Biochemist: The site on our target, a DUF4878 domain-containing protein from Gemmatimonadota, mixes greasy side chains with charged and polar ones. How does an antibody Fv cover the first kind without stranding the second?

The target sequence is: MRISVTVALLLAACGGGSNLGTAAPVASSAQALREFMKAAADSSISRMAELWGTSHGPAGATRNPADFEKRLILIQTYLRADSTKVVSDIGVPGEEDQRRLQVAIYRMGCMKQVPALMLRLKNGGWIVNNIELASAGNPARPCEES

The starting heavy and light chains are: VH: QVQLQESGPGLVAPSQSLSITCTVSGFLLIVETINWVRQPPGKGLEWLGMIKLFDNVAYNSALKSRLSISKDNSKSQVFLKMNSLHTDDTARYYCARILQMRMDYWGQGTTLTVSS VL: DIVLTQSPASLSASVGETVTITCRASGNVYNEVAWYQQKQGKSPQLLVYYASNLADGVPSRFSGSGSGTQYSLKINSLQPEDFGSYYCQHAISSPYTFGGGTKLEIK

The two are predicted to dock like this:
């Protein structure tokens, strides 16, 4: 009973070997970006790693580069915001599996627009492929024009 | 202050390999995208490729078989390597940062001459 | 790949004249067009981004316009310091190609 409950908890709650195969693909590029921004706000590095990656797959599944978690922590620090809103979503010409989005981040009543490149994986799920963090400005000085 | 500076060998013989280093300061390389651009003497600008936040690279398809872009975030350095040099690889080589789909900061460039 | 066809390839004009340089894209670039000025022996300098926004410190005699596949850079009241080469560039998709350039010479 307890070992079975613990194993069920590990399989259902712990996610011990969980990778791309247990996360449901996100079918919309805008929704994937919204979920990534929410994961950043929630300090969920593991969820960010499911939603960020390359054509080889999400960072949480490939575990590449080896310091991917450190990089996601830095990305989270730059993207930390009181609220966010996806404000544009356009197709990349000639690239059916890529879309270019803009997300508005709001901090202390000031706004920065941050471009993101989204990539559709072979399983149909969308992930963040790149973000221009320079556009987010300095998170310690959110209303500074840089 | 954002700065990028290229350094390279200057003169290289044909069929040899090139390595150019872009050293950056004033921003964290680990969270930025860096582009490489070259310009042959008297000619226009040619985009070579870029390295993204997770070390993934997009290359100019015409040169992809000979190019390699990598970085060392701890040293704030980006590397351009090119194999099998030809005389028409003679050019000034730039690294640049991208912001809102434009290259807002460029290095001064380093000239490579490929000559026997 | 998106190809940018820039015209004219070279241009001579007198101080005080108005010139226009054009950039035609082989596909829609959604105003993701930048213009650069390059003086002899120097790195390119950003003039215009997102088709029509002037970069900081750029004189108001420069202006950009266009949409879809057709873009232009206009220089009003040409000054001696405006000679050099001009390039358009798109960054809508990789590769981030440049136009062939326009060499502007002052008569």
């Amino acid at each position: 009973m307890r070992i079975s409950v613990t194993v069920a908890l590990l399989l259902a709650a712990c996610g011990g070997g969980s990778n791309l195969g247990t996360a449901a693909p996100v079918a919309s590029s805008a929704q994937a970006l919204r979920e990534f921004m929410k994961a950043a706000a929630d300090s969920s590095i593991s969820r960010m790693a499911e939603l960020w990656g390359t054509s080889h797959g999400p960072a949480g599944a490939t575990r590449n580069p080896a310091d991917f978690e450190k990089r996601l922590i830095l990305i989270q620090t730059y993207l930390r915001a009181d609220s966010t809103k996806v404000v544009s979503d356009i197709g990349v010409p000639g690239e059916e599996d890529q879309r270019r989005l803009q997300v508005a981040i709001y901090r202390m009543g000031c706004m920065k627009q941050v471009p993101a490149l989204m990539l559709r994986l072979k399983n149909g799920g969308w992930i963040v492929n790149n973000i221009e963090l320079a556009s987010a400005g300095n998170p310690a000085r959110p209303c500074e024009e840089s | 202050q954002v700065q990028l500076q290229e350094s390279g060998p200057g003169l290289v013989a044909p069929s040899q390999s090139l390595s150019i280093t872009c050293t950056v300061s004033g921003f964290l390389l680990i969270v930025e995208t860096i582009n490489w651009v070259r310009q042959p003497p008297g000619k226009g600008l040619e985009w070579l490729g870029m390295i993204k936040l997770f070390d993934n690279v997009a290359y100019n398809s015409a040169l992809k078989s000979r190019l390699s872009i990598s970085k060392d975030n701890s040293k704030s350095q980006v590397f351009l390597k090119m194999n099998s040099l030809h005389t028409d690889d003679t050019a000034r080589y730039y690294c640049a940062r991208i912001l809102q789909m434009r290259m807002d900061y460029w290095g001064q460039g380093t000239t490579l001459t490929v000559s026997s | 790949d998106i190809v940018l066809t820039q015209s004219p390839a070279s241009l001579s004009a007198s101080v005080g004249e108005t010139v226009t340089i054009t950039c035609r894209a082989s596909g829609n670039v959604y105003n993701e067009v930048a213009w650069y000025q390059q003086k002899q022996g120097k790195s390119p300098q950003l003039l215009v981004y997102y088709a029509s926004n002037l970069a900081d410190g750029v004189p108001s005699r420069f202006s950009g316009s266009g949409s879809g596949t057709q873009y232009s850079l206009k220089i009003n009241s040409l000054q001696p310091e405006d000679f050099g080469s001009y390039y358009c560039q798109h960054a809508i998709s990789s590769p981030y190609t440049f136009g062939g350039g326009t060499k502007l010479e002052i008569k």

Structural biologist: All structures and outcomes here are computed, not measured. Numbering runs sequentially along each chain, not by an antibody scheme, and binder residues are marked heavy or light.

Biochemist: The first trial pairs heavy Ile98Arg with light Ser93Asp. The isoleucine grazes target Glu132, and the serine grazes target Val92 and Pro93. What is the impact on binding?

Structural biologist: Predicted binding strength decreases. The arginine still only brushes Glu132, while the aspartate rests on Val92 near target Glu95. Repulsion there may contribute, though the edits aren't tested separately.

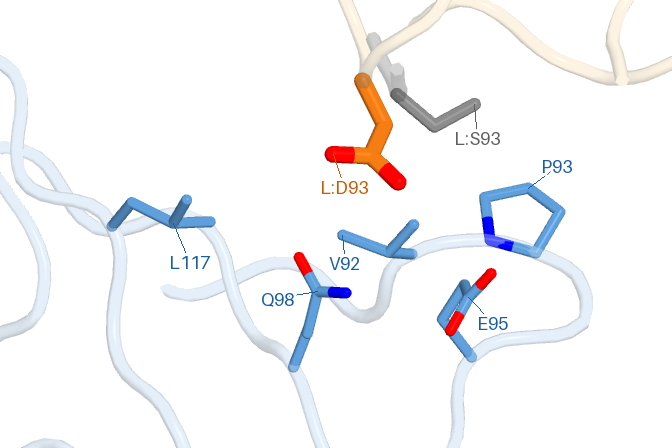
Light Ser93Asp near target Val92, Pro93 and Glu95, with the old side chain gray, the new one orange and target residues blue. Each close-up shows one of several predicted models, with close polar atoms joined by dashes; the discussion ignores those that don't recur across predictions.

Biochemist: Take heavy Lys52Asn with light Ile92Asp. The lysine hydrogen-bonds to target Asn129 and touches Asn130; the isoleucine lies against target Ile90, Pro93 and Arg100. Likely stickier?

Structural biologist: No, likely far less sticky, with no reliable pose predicted. Shortening a hydrogen-bond donor or charging a greasy contact could each be responsible.

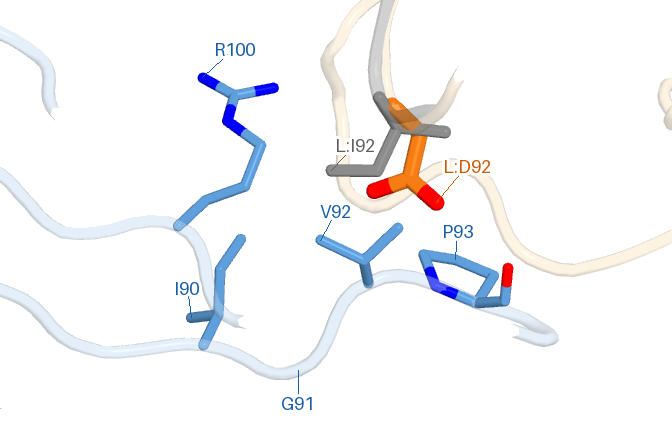
Light Ile92Asp, laid onto the earlier pose, beside target Ile90, Pro93 and Arg100.

Biochemist: Heavy Ile30 sits against target Arg71 and Leu74, and heavy Thr33 hydrogen-bonds to target Asn130. Good or bad: Ile30Tyr with Thr33Lys?

Structural biologist: Very bad, by prediction. The tyrosine keeps the old contacts and the lysine forms a salt bridge with target Glu132, but both Thr33 and the heavy Leu53 backbone lose their bonds to Asn130. The new ion pair apparently can't compensate.

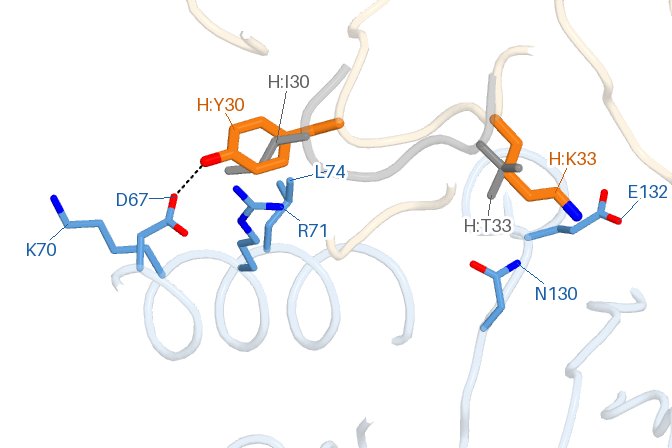
Heavy Ile30Tyr and Thr33Lys with target Arg71, Leu74, Asn130 and Glu132.

Biochemist: Heavy Leu53, in CDR-H2, nestles against target Trp52, Ile75 and Leu133, its backbone bonding to target Arg71 and Asn130. Is Leu53Gly deleterious?

Structural biologist: Yes, severely so in the prediction. Glycine keeps only the Arg71 bond. Despite some new contacts nearby, heavy Val31 leaves target Leu74 and Tyr78, and heavy Thr33 leaves Asn130. The leucine probably both fills a hydrophobic hollow and steadies its neighbors.

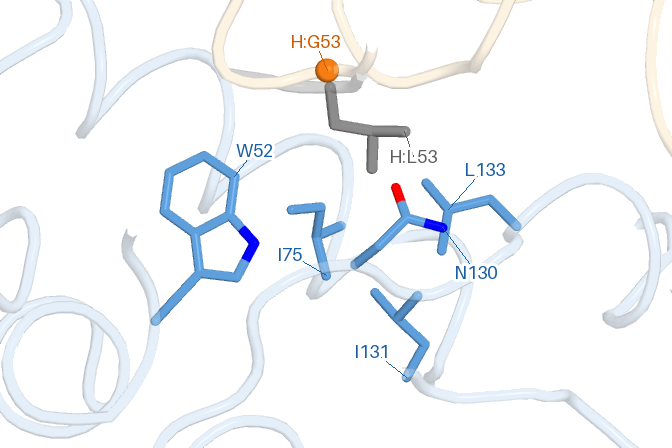
Heavy Leu53Gly with target Trp52, Ile75, Asn130 and Leu133.

Biochemist: How do heavy Asn56His and Leu99Phe compare with the working design? The asparagine touches target Thr54, and the leucine touches target Ala134 and Ser135.

Structural biologist: They probably underperform it. Phenylalanine keeps the same partners, but histidine leaves Thr54 and just skims target Arg71. CDR-H1 contacts rearrange, and heavy Thr33 loses its bond to target Asn130, so the added bulk may disturb the fit.

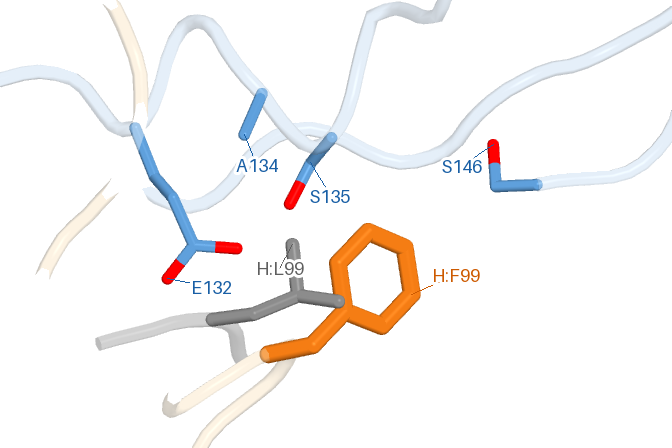
Heavy Leu99Phe beside target Ala134 and Ser135.

Biochemist: Heavy Phe54 is surrounded by target Trp52, Ala59, Pro65, Phe68, Arg71, Leu72 and Ile75. What does Phe54His do?

Structural biologist: Computed binding strength falls. Histidine keeps Trp52 and Pro65, touches target Gly53 and Thr54, and bonds to the target Asn64 backbone, but loses the other partners. A smaller, polar ring seems ill suited to this greasy pocket.

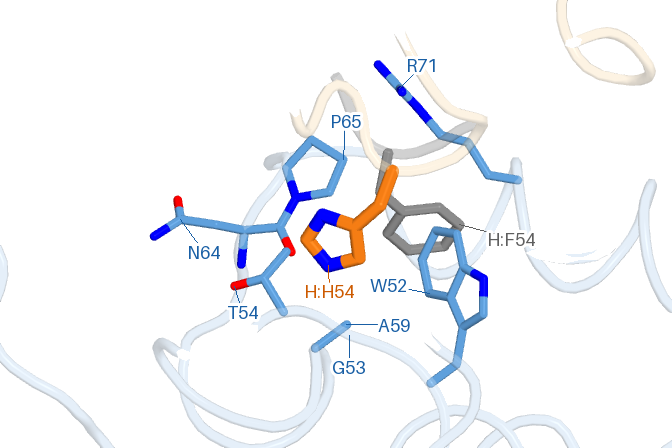
Heavy Phe54His among target Trp52, Thr54, Asn64 and Pro65.

Biochemist: Heavy Asp55 forms a salt bridge with target Arg71, and light Ile92 touches target Ile90, Pro93 and Arg100. Would Asp55Ala with Ile92Phe be stickier?

Structural biologist: No, likely much less sticky, and the prediction settles on no trustworthy pose. Alanine cannot pair with Arg71, which also has heavy Lys71 nearby, and phenylalanine may crowd its site. Either could explain it.

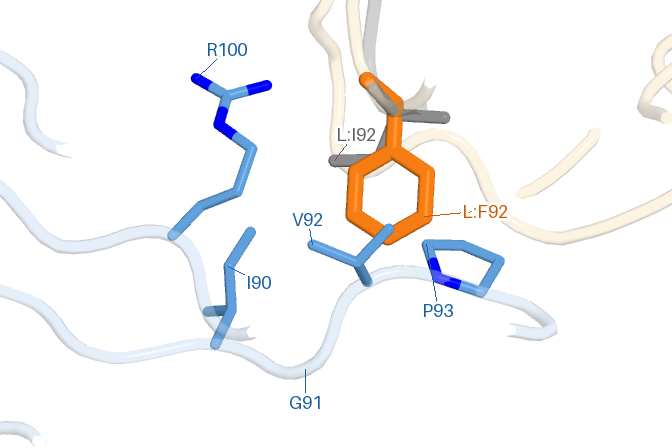
Light Ile92Phe, laid onto the earlier pose, near target Ile90, Pro93 and Arg100.

Biochemist: Heavy Met101, in CDR-H3, leans on target Arg100 and bonds through its backbone to target Glu132. Light Ser93 grazes target Val92 and Pro93. Good or bad: Met101Leu with Ser93Ala?

Structural biologist: Good, the prediction says, and both enter the working design. Leucine keeps methionine's contacts and adds target Pro115, while alanine grazes what serine did. The branched side chain may fit more snugly, though the credit can't be divided.

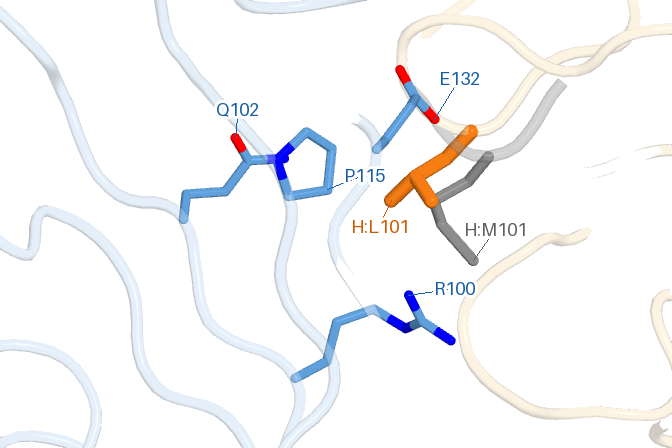
Heavy Met101Leu with target Arg100, Pro115 and Glu132.

Biochemist: Back to heavy Phe54, in its pocket between target Trp52 and the helix bearing Phe68 and Leu72. Is Phe54Leu deleterious?

Structural biologist: Yes, it is predicted to be. Like histidine, leucine touches target Trp52, Gly53, Thr54 and Pro65 but misses that helix, and in both variants heavy Leu53 loses Trp52. Hydrophobicity alone seems insufficient; phenylalanine's size and shape probably matter.

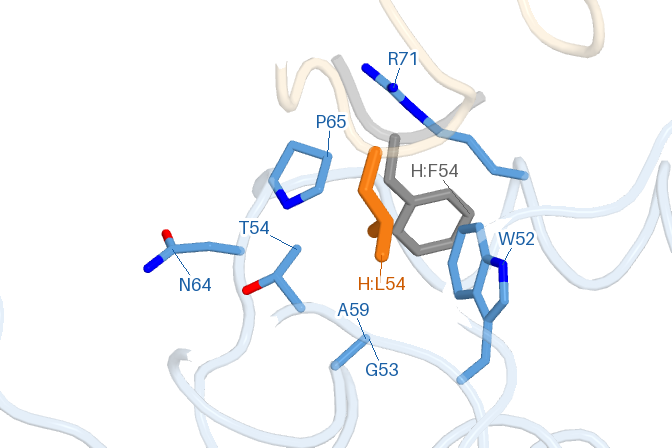
Heavy Phe54Leu among target Trp52, Gly53, Thr54 and Pro65.

Biochemist: Evaluate heavy Gln100Tyr with Leu101Lys. The glutamine hydrogen-bonds to target Ser135 and the Gln113 backbone. Both residues touch target Pro115 and make backbone bonds to Glu132, and the leucine also meets target Arg100.

Structural biologist: The pair probably falls far below the working design. The Glu132 bonds survive, but tyrosine loses glutamine's other hydrogen bonds, and lysine leaves Pro115 and puts positive charge beside Arg100. Both changes plausibly hurt.

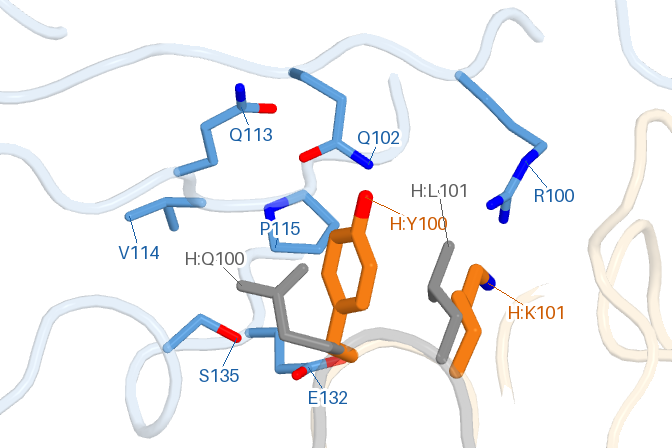
Heavy Gln100Tyr and Leu101Lys with target Arg100, Gln113, Pro115 and Ser135.

Biochemist: What about heavy Leu99Lys with Gln100Asn? The leucine rests on target Ala134 and Ser135, and the glutamine again engages target Gln113, Pro115, Glu132 and Ser135.

Structural biologist: Predicted binding strength increases, and both are carried forward. Lysine keeps leucine's contacts and reaches the target Ser146 backbone. Asparagine gives up Gln113 and Pro115 but keeps Glu132 and bonds to Ser135 through both side chain and backbone. Together they may seat the loop better.

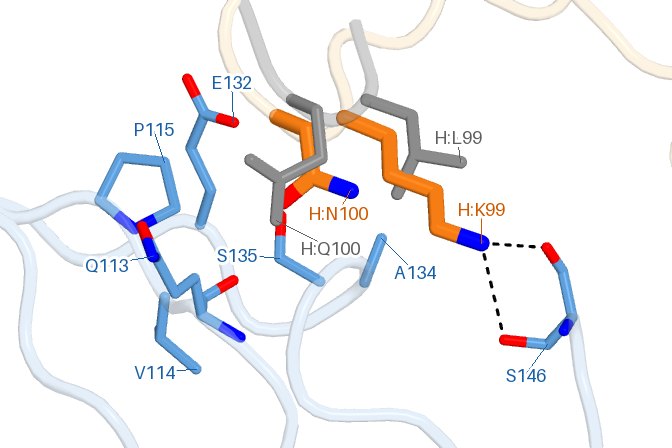
Heavy Leu99Lys and Gln100Asn with target Glu132, Ala134, Ser135 and Ser146.

Biochemist: Heavy Asn56 touches target Thr54. Is Asn56Asp likely to be stickier?

Structural biologist: No, likely about the same, so asparagine stays. Aspartate keeps Thr54 and adds a hydrogen bond to target Asn129, but light-chain bonds to target Arg100 and Gln102 disappear. The gains and losses may cancel.

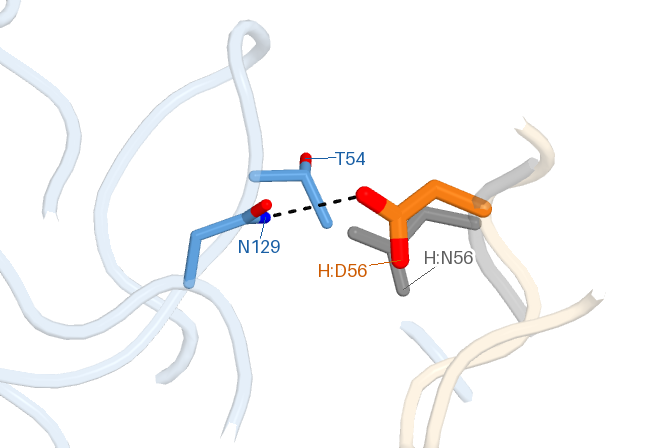
Heavy Asn56Asp with target Thr54 and Asn129.

Biochemist: Heavy Arg102, in CDR-H3, has no lasting contact with the target. Good or bad: Arg102Ala?

Structural biologist: Good, as modelled, and it joins the working design. Alanine makes no steady contact either, so direct contacts don't explain it. Light Glu32 trades its bond to target Gln102 for a salt bridge with target Arg100; perhaps removing a competing positive charge helps.

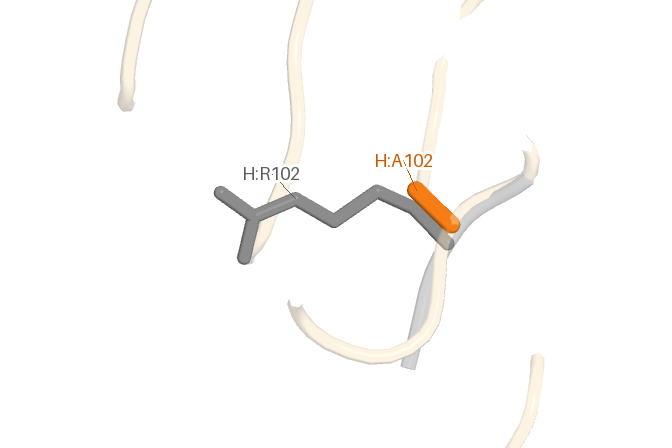
Heavy Arg102Ala, with no target residue close enough to draw.

Biochemist: Light Tyr30 rests on target Ile90, and light Glu32 pairs with target Arg100. Is Tyr30Gln with Glu32Asp deleterious?

Structural biologist: No, it is predicted to be about neutral and isn't kept. Glutamine still touches Ile90, while the shorter aspartate scarcely reaches Arg100. So that salt bridge may be dispensable, which weakens it as an explanation for the previous trial.

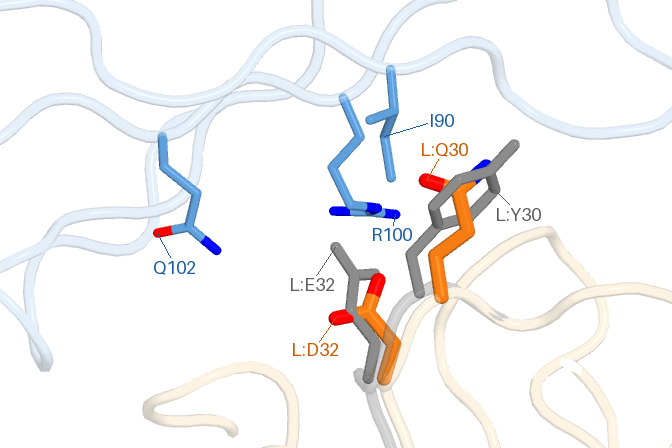
Light Tyr30Gln and Glu32Asp with target Ile90 and Arg100.

Biochemist: Heavy Arg97 just brushes target Ala134. How does Arg97Tyr compare?

Structural biologist: It probably matches the working design, which stays unchanged. Tyrosine sits more firmly on Ala134, but heavy Lys99 loses its contact with target Ser135, possibly an even trade.

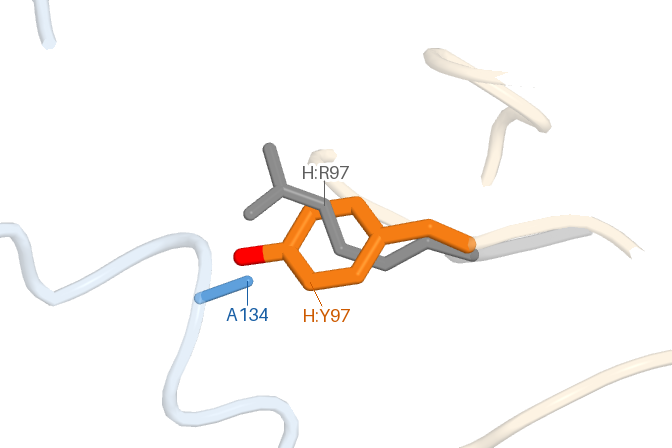
Heavy Arg97Tyr beside target Ala134.

Biochemist: Now heavy Leu53Gly with light Ile92Pro. The leucine still touches target Trp52, Ile75 and Leu133, with backbone bonds to Arg71 and Asn130; the isoleucine now touches only target Pro93. What is the impact?

Structural biologist: Predicted binding weakens and the pose shifts. Proline makes a backbone bond to target Arg100, but glycine again keeps only Arg71, and CDR-H1 slips off target Leu74 and Tyr78. Since Leu53Gly hurt alone, it is the likelier cause.

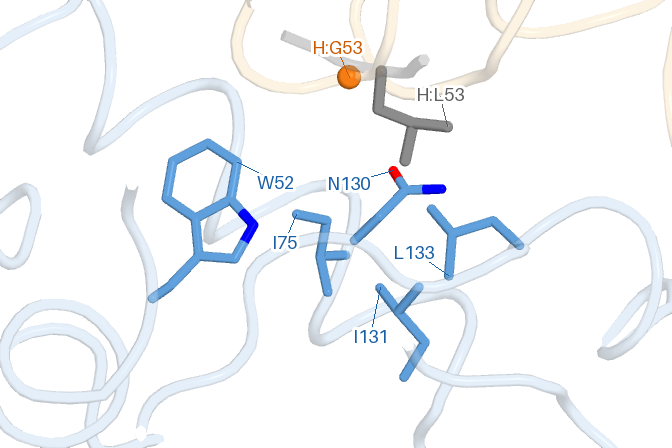
Heavy Leu53Gly with target Trp52, Ile75 and Leu133.

Biochemist: Which design comes out best?

Structural biologist: The one carrying heavy Leu99Lys, Gln100Asn, Met101Leu and Arg102Ala, plus light Ser93Ala. It is predicted to bind far better than the start, with a confidently modelled interface.

Its sequences are: VH: QVQLQESGPGLVAPSQSLSITCTVSGFLLIVETINWVRQPPGKGLEWLGMIKLFDNVAYNSALKSRLSISKDNSKSQVFLKMNSLHTDDTARYYCARIKNLAMDYWGQGTTLTVSS VL: DIVLTQSPASLSASVGETVTITCRASGNVYNEVAWYQQKQGKSPQLLVYYASNLADGVPSRFSGSGSGTQYSLKINSLQPEDFGSYYCQHAIASPYTFGGGTKLEIK

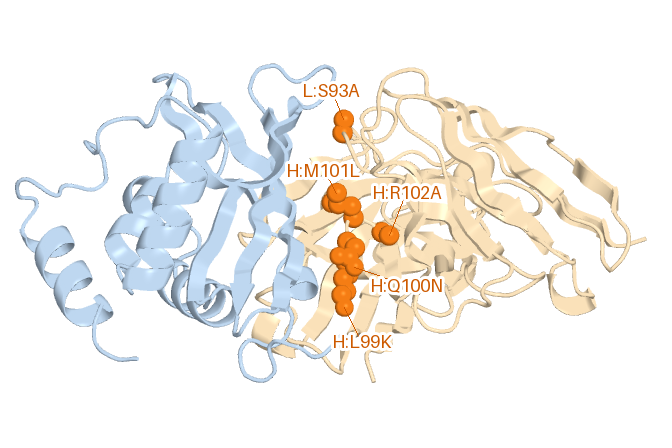
The final complex, with the target pale blue, the binder pale orange and side chains that differ from the start as orange spheres.

Biochemist: So what does this target want from a binder?

Structural biologist: The predictions favor a hydrophobic anchor, with leucine at heavy 53 and phenylalanine at heavy 54 filling the region around target Trp52, and heavy Ile30 and Val31 covering target Leu74. Around it they favor keeping heavy Thr33, Lys52 and Asp55 paired with target Asn130, Asn129 and Arg71, though these were only changed alongside other edits.

In CDR-H3 they favor lysine at heavy 99 and a compact amide at heavy 100 along target Ala134 and Ser135, leucine at heavy 101 against target Arg100 and Pro115, and alanine at heavy 102, with backbone bonds to target Glu132 preserved. Light 92 fares best as isoleucine against target Pro93, while heavy 97 and light 30 and 32 appear more tolerant.

They disfavor shrinking the anchor residues and, less certainly, placing like charges beside target Arg100 or Glu95, or gaining a new contact at the expense of the hydrogen bonds to target Asn130.